# Mutating a minibinder against a bacterial alkaline-shock protein

A phenylalanine near the C terminus of the bacterial alkaline-shock protein was the only aromatic residue at the site examined here, a surface of strands, loops and one helix. Its partner was a 93-residue minibinder.

Target sequence: MEVEEMKPEAASRLKISEDVIIAISKLAALDVKGVAKLGGEVGKMSKLRKNGPIKISMMGDVAAIDMKIVVKSGEKACNIAQEVQTVVKENVQNMTGVPVARVNVTVSGVVFE

Starting binder: SKKRKEYIKFLEDNIEELEENKEDMVKNSPISEKEEEYNVDKAIKALKKELKKVKKGKGKPGYLPSGLKFEQGVDENGNPLPYPLILVEPPSQ

Co-folded model of the target and the binder:
Amino acid sequence: MEVEEMKPEAASRLKISEDVIIAISKLAALDVKGVAKLGGEVGKMSKLRKNGPIKISMMGDVAAIDMKIVVKSGEKACNIAQEVQTVVKENVQNMTGVPVARVNVTVSGVVFE
Amino acid sequence: SKKRKEYIKFLEDNIEELEENKEDMVKNSPISEKEEEYNVDKAIKALKKELKKVKKGKGKPGYLPSGLKFEQGVDENGNPLPYPLILVEPPSQ
């Protein structure tokens, strides 16, 4: 029973939890002007589940990030998605050292003022 | 209502944006110009369908049922492209 065993290869690179990547991705996306909030249509209950607004997929040492955003009125979804992709990738890589292969963004809604 | 009118404008503005940028997105696609053209056309079609529904007084203003899904596009060397790829998930069968 080897509950706490770490392989030598893992020791050359710290294992970053998905929760850390999710937290960084959330903050980075919310920093983008034009993003109103994260999440799907229901919002409240999705925060308690694995199917929240941000999903991390690991391919070996490389992360792929899937996230849902709600944009502000007057924004172009394509432009906001592109900015979110850039900012999230840069922040995750810079803060964790984990390479990010892609950031996929779903614009699930818009909020009005 | 005011929210419905603003949502209609949002849909119209984003349809126009996709139509205006379609040629550049297709031209710069690393996968297949035909495949990216299909993806962009499918996204535009989905938005137009939602617009029709909302103009009839249906739908939930501010909610995109299937969403607009933007995959980050990369070239054959893995470098980010200037425009994200656009995918609209197919309906469940």
């Amino acid at each position: 029973m080897e509950v706490e065993e770490m392989k030598p290869e893992a020791a050359s690179r710290l294992k970053i939890s998905e929760d850390v990547i999710i937290a960084i991705s959330k903050l980075a996306a919310l920093d983008v002007k034009g993003v109103a909030k994260l999440g799907g249509e229901v919002g409240k209950m999705s925060k308690l589940r694995k199917n929240g607004p941000i999903k991390i997929s690991m391919m070996g040492d490389v992360a792929a990030i899937d996230m849902k955003i709600v944009v502000k009125s007057g924004e172009k979804a394509c432009n906001i998605a592109q900015e979110v992709q850039t900012v999230v990738k840069e922040n995750v890589q810079n803060m964790t050292g984990v390479p990010v292969a892609r950031v996929n963004v779903t614009v699930s809604g818009v909020v009005f003022e | 209502s005011k929210k419905r009118k603003e949502y209609i404008k949002f849909l119209e503005d984003n349809i126009e944006e996709l139509e205006e940028n379609k040629e550049d997105m297709v031209k710069n696609s690393p996968i297949s110009e035909k495949e990216e053209e299909y993806n962009v056309d499918k996204a535009i079609k989905a938005l137009k369908k939602e617009l029709k529904k909302v103009k009839k007084g249906k739908g939930k203003p501010g909610y995109l049922p299937s969403g607009l899904k933007f995959e980050q596009g990369v070239d054959e060397n893995g470098n980010p492209l200037p425009y994200p790829l656009i995918l609209v998930e197919p309906p469940s069968q």

All structures and binding changes were computed, and none was measured in the laboratory.

In the starting model, Y7 and F10 of the binder's first helix lay against a nonpolar patch of target V71, V110 and F112. The binder's first strand and the loop before it formed backbone hydrogen bonds with target V105, V107, S108 and V110, while binder F70 nestled among target A77, C78, A81 and V107. This binder was the first working design, the best so far, from which each new design was made and against which it was judged.

## D13E+L64F+G67T+Q72D

D13E+L64F+G67T+Q72D was predicted to impair binding. In the binder's loops, D72 gained a salt bridge with target K89, and T67 settled against target S108; helical E13 remained peripheral. F64 still touched target V107 and S108 but lost leucine's backbone hydrogen bond to the latter. The larger ring may have displaced the backbone, although no mutation was tested alone.

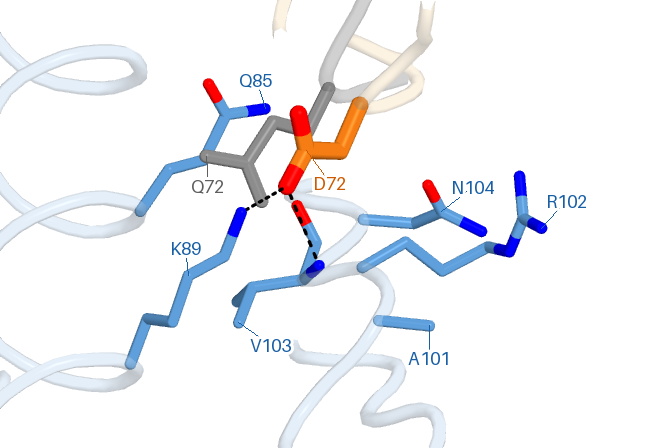
Binder Q72D near target Q85, K89, R102 and V103, with the old side chain gray, the new one orange and target residues blue. Throughout, dashed lines are the polar contacts of just the one model drawn; the text follows the consensus of the predictions, so the two can differ.

## L68R+E71S

The strand mutations L68R+E71S also impaired predicted binding. Binder R68 kept the backbone bond to target V107, but the short S71 only grazed target N104, where glutamate had rested. Binder E17 also lost its packing against target K76. Reduced contact, or a charge replacing a nonpolar leucine, could have been responsible.

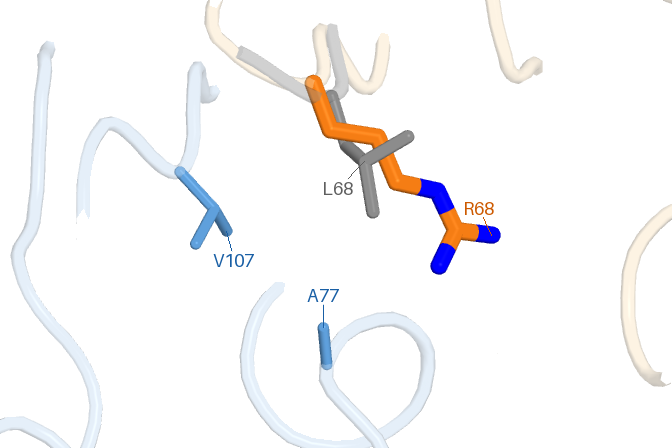
Binder L68R beside target A77 and V107.

## E6R+Y63F+L68R+E71H

Modelled binding was greatly impaired by E6R+Y63F+L68R+E71H. The original residues had met target F112, E41, V107 and N104, respectively. The variant could not be placed reliably, so its contacts offered no explanation, though L68R had now appeared in two setbacks.

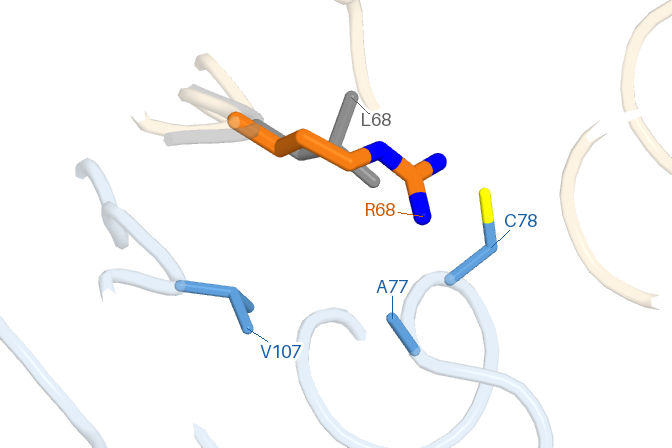
Binder L68R with target A77, C78 and V107.

## E6S+D13A+Y63Q+L64F

E6S+D13A+Y63Q+L64F was expected to impair binding. The binder's helix contacts changed little, and loop residue 63 traded target E41 for V42. Binder F64 again lacked the backbone bond to target S108, strengthening the inference that leucine fitted this stretch better than a rigid ring.

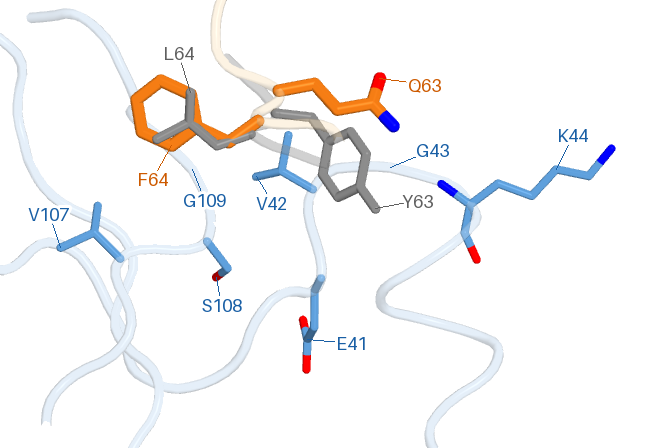
Binder L64F+Y63Q near target E41, V42, V107 and S108.

## Y7E+P82Q

With Y7E+P82Q, computed binding was impaired. The binder's tyrosine had spanned target V110 and F112, whereas glutamate reached only the latter, plausibly a poor exchange on a nonpolar surface. Binder K3 and Y63 lost packing, and L64 lost its bond to target S108. Binder residue 82 kept its backbone hydrogen bond to target Q82.

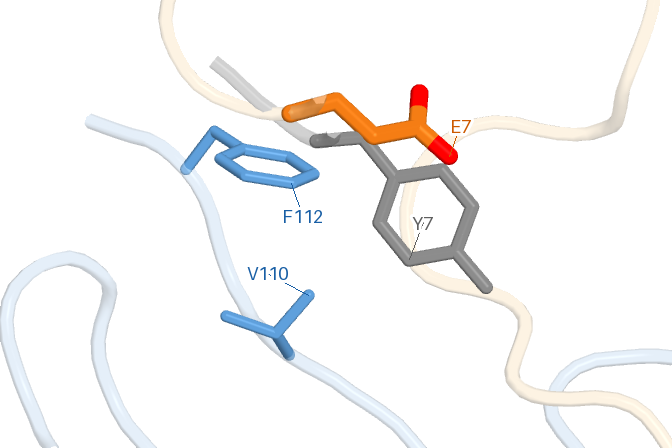
Binder Y7E beside target V110 and F112.

## F70M+Q72Y

F70M+Q72Y was predicted to impair binding severely, and no dependable pose emerged. Binder F70 had bridged the target's helix and strand, while Q72 had hydrogen-bonded to target V103 and N104. Flexible methionine may have filled the ring's space poorly, or tyrosine may have been too bulky for glutamine's polar niche.

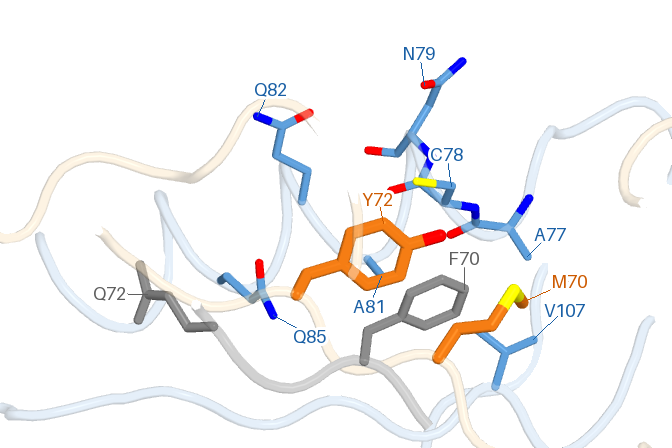
Binder F70M+Q72Y, laid onto the earlier design's pose, with target A77, C78, A81, Q85 and V107.

## L68R+F70M

Combining L68R+F70M greatly impaired predicted binding as well. Both binder positions had paired with the target strand, at V107 and V105, and the variant's placement was uncertain. Backbone pairing probably needed support from suitable side chains, but the two effects could not be separated.

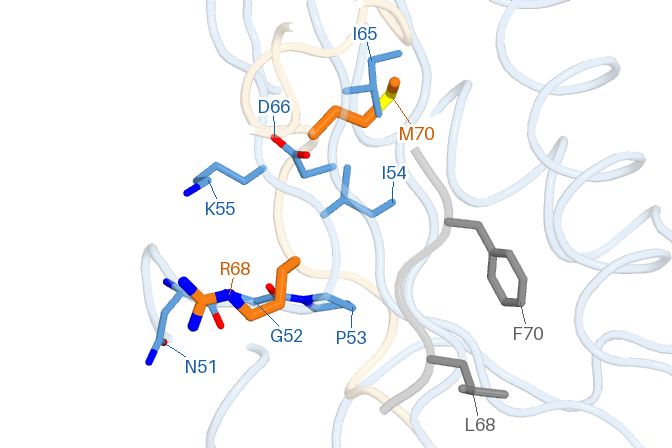
Binder L68R+F70M, superposed on the earlier design's pose, with target P53, I54, K55, I65 and D66.

## N14I+E71Q+P82A

N14I+E71Q+P82A left predicted binding about the same and was not kept. Binder I14 replaced a hydrogen bond to target A77 with packing, Q71 still met target N104, and A82 retained the backbone bond to target Q82. Binder F10 and E17 gained contacts with target A77 and C78 as binder F70 and P84 lost them, perhaps an even exchange.

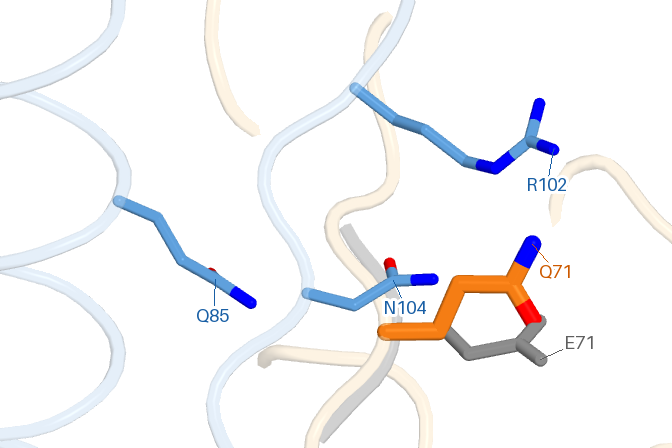
Binder E71Q near target Q85, R102 and N104.

## E6Y+E17W+F70H+E71H

E6Y+E17W+F70H+E71H sharply impaired modelled binding, leaving no trustworthy pose. Tryptophan could not reproduce binder E17's salt bridge with target K76, and histidine at 70 offered a smaller, more polar ring to a largely nonpolar pocket. Either was a plausible cause among the four mutations.

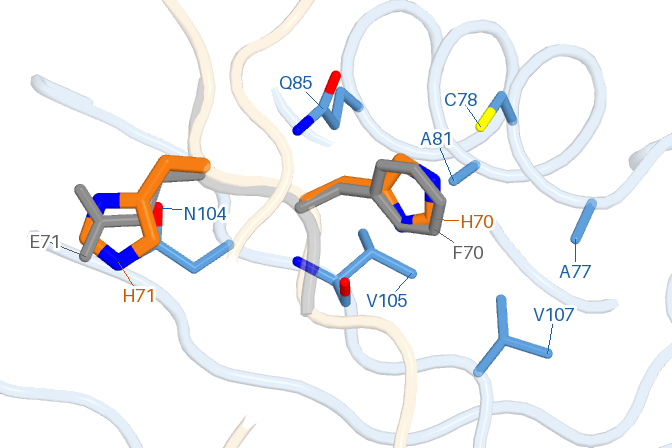
Binder F70H+E71H with target A77, C78, A81, N104 and V107.

## Y7I+P61I+K69T

A large impairment was predicted for Y7I+P61I+K69T, again without a reliable placement. Binder P61 and K69 had only brushed the target, whereas Y7 had covered target V110 and F112. Losing that ring was a reasonable suspect, as with Y7E, though removing proline might also have loosened the loop.

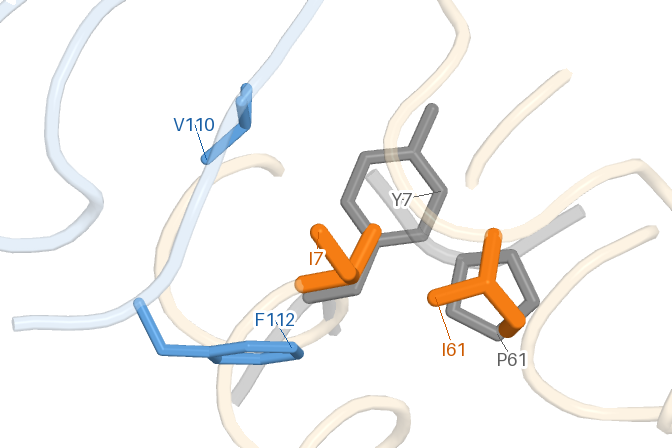
Binder Y7I+P61I beside target V110 and F112.

## E6R+N14Q

E6R+N14Q was predicted to improve binding and became the working design. Binder R6 stayed against target F112 and added a hydrogen bond to target S73. Binder Q14, one methylene longer than asparagine, bonded to the backbone of target E75 as well as A77. Longer hydrogen-bond donors apparently helped the helix reach this target loop. E6R had earlier belonged to a much poorer design, showing how little a combination reveals about one member.

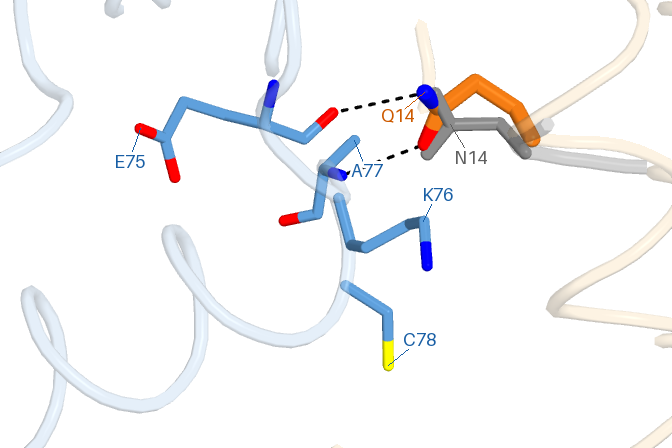
Binder N14Q alongside target E75, K76, A77 and C78.

## G62I+P84L

The loop mutations G62I+P84L greatly impaired computed binding and left the pose unresolved. Binder G62 had formed a backbone bond with target V110, and P84 had originally rested on target C78 and Q82. Glycine permits unusual backbone angles and proline restricts them, so either replacement may have reshaped a contact loop.

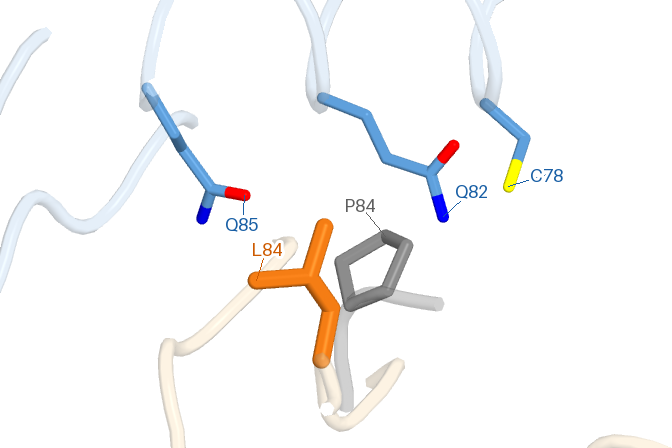
Binder P84L near target C78, Q82 and Q85.

## V74L+P80Q+S92N

Predicted binding improved with V74L+P80Q+S92N, and all three mutations were carried forward. None of these binder loop positions had made a consistent contact before. Now the longer L74 reached target R102, and the amide of Q80 hydrogen-bonded to target T86, while binder N92 remained unengaged. The gain probably came from widening the interface.

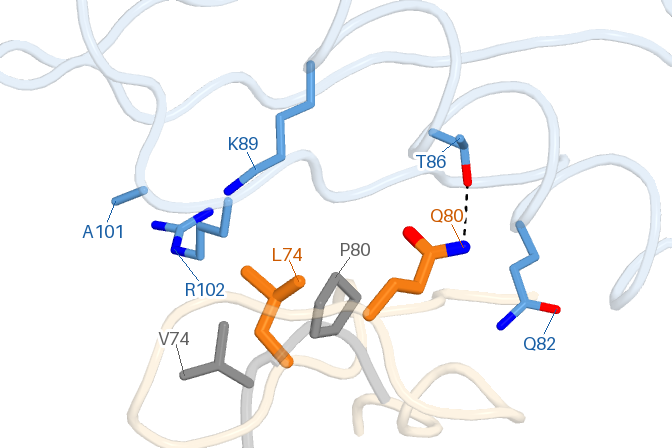
Binder V74L+P80Q with target Q82, T86, K89 and R102.

## K3I+G62N+L81Y

K3I+G62N+L81Y was expected to impair binding greatly. Yet all three positions kept their contacts, and binder N62 added one with target F112. Elsewhere, binder K69 lost its packing on target T106, and binder Q72 lost a bond between its own backbone and that of target V103. These changes did not readily explain so large an effect, although both replacements of G62 had now accompanied severe setbacks.

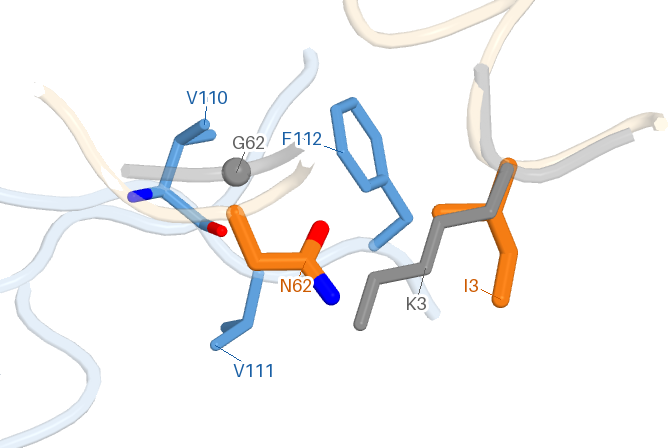
Binder K3I+G62N near target V110, V111 and F112.

## F10W+E17D+Y63V+G67S

F10W+E17D+Y63V+G67S improved modelled binding and gave the next working design. Binder W10 kept phenylalanine's contacts with target V71 and V110 and extended to S73 and F112. Binder D17 preserved the salt bridge with target K76, S67 lay against target S108, and V63 stayed marginal. The broader indole was a likely, though unproven, contributor.

Binder K69 shifted from target T106 to N104, binder Q14 lost its bond to target E75, and binder Q72 lost its backbone-to-backbone bond with target V103. None of those lost contacts therefore seemed essential.

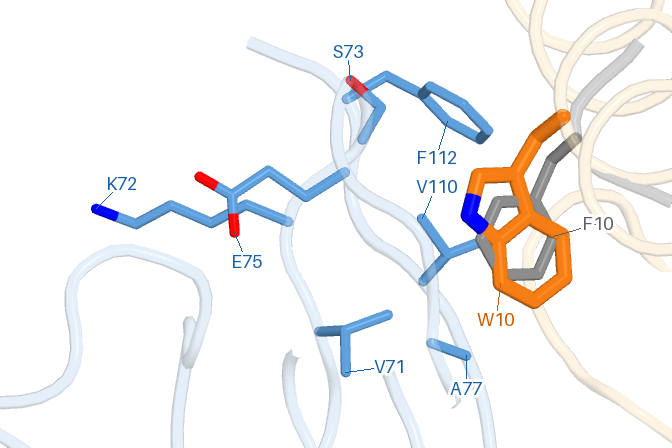
Binder F10W among target V71, S73, V110 and F112.

## R6K+D17Y+Q80K+E89S

R6K+D17Y+Q80K+E89S was predicted to impair binding heavily. Binder K6 lost the hydrogen bond to target S73, and K80 the one to target T86. Binder Y17 gained contacts with target C78 and N79 but surrendered the salt bridge with target K76. Position 89 had hardly participated. Binder L74 and G78 also lost their contacts with target R102 and K89, so the tyrosine's gains apparently could not offset the scattered losses.

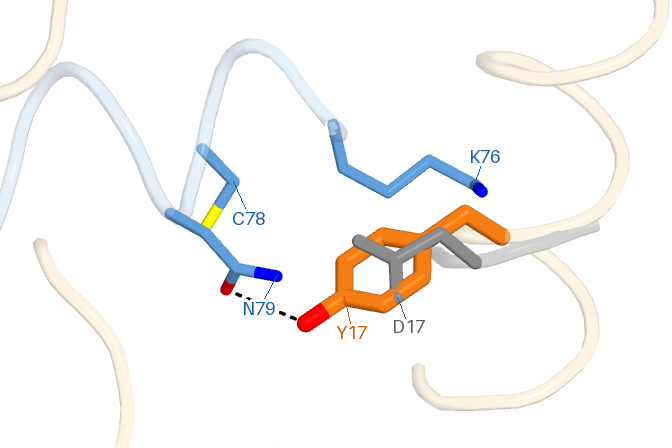
Binder D17Y beside target K76, C78 and N79.

## V63Y+S66N

Computed binding was essentially unchanged by V63Y+S66N, so the working design stood. The binder's restored Y63 only skimmed target S108, and residue 66 made no lasting contact as serine or asparagine. Both loop side chains appeared to contribute little.

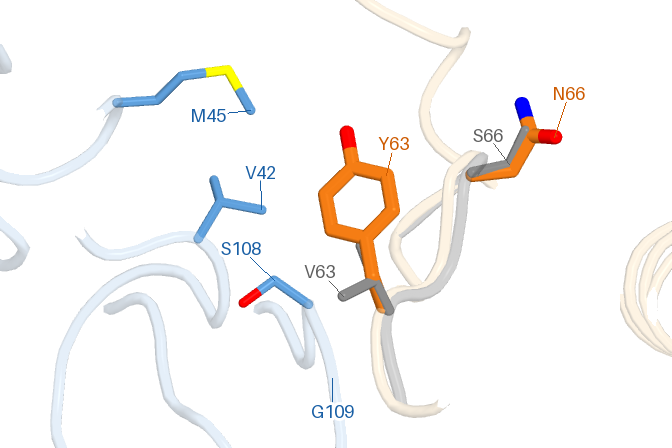
Binder V63Y+S66N near target V42, M45, S108 and G109.

## The final design

The best design overall carried E6R+F10W+N14Q+E17D+Y63V+G67S+V74L+P80Q+S92N. It was predicted to bind far better than the starting binder, and its interface was modelled with confidence.

Final binder: SKKRKRYIKWLEDQIEDLEENKEDMVKNSPISEKEEEYNVDKAIKALKKELKKVKKGKGKPGVLPSSLKFEQGLDENGNQLPYPLILVEPPNQ

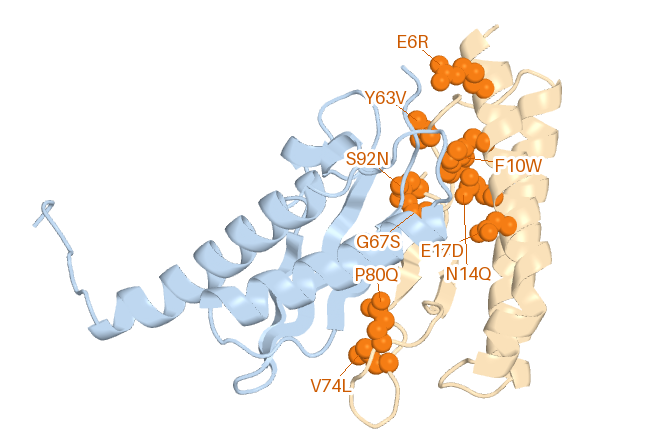
The whole final complex, with the target pale blue, the binder pale orange and side chains that differ from the start as orange spheres.

## What the target wanted from a binder

The predictions favored backbone pairing along target V105 to V110, supported by nonpolar side chains: leucines at binder positions 64 and 68, and phenylalanine at 70 between the target's helix and strand. They also favored broad aromatic rings, binder Y7 and W10, over target V71, V110 and F112.

Around this core, the favored binder had arginine at 6 for target S73, glutamine at 14 for the backbone of target A77, and an acid at 17 for target K76. Leucine at 74 and glutamine at 80 extended it to target R102 and T86. Binder positions 63, 66 and 82 appeared more tolerant.

The predictions argued against replacing binder Y7, G62 or F70, putting phenylalanine at 64 or arginine at 68, and exchanging the acid at 17 for an aromatic ring. Because every design combined mutations, each of these preferences remained an inference.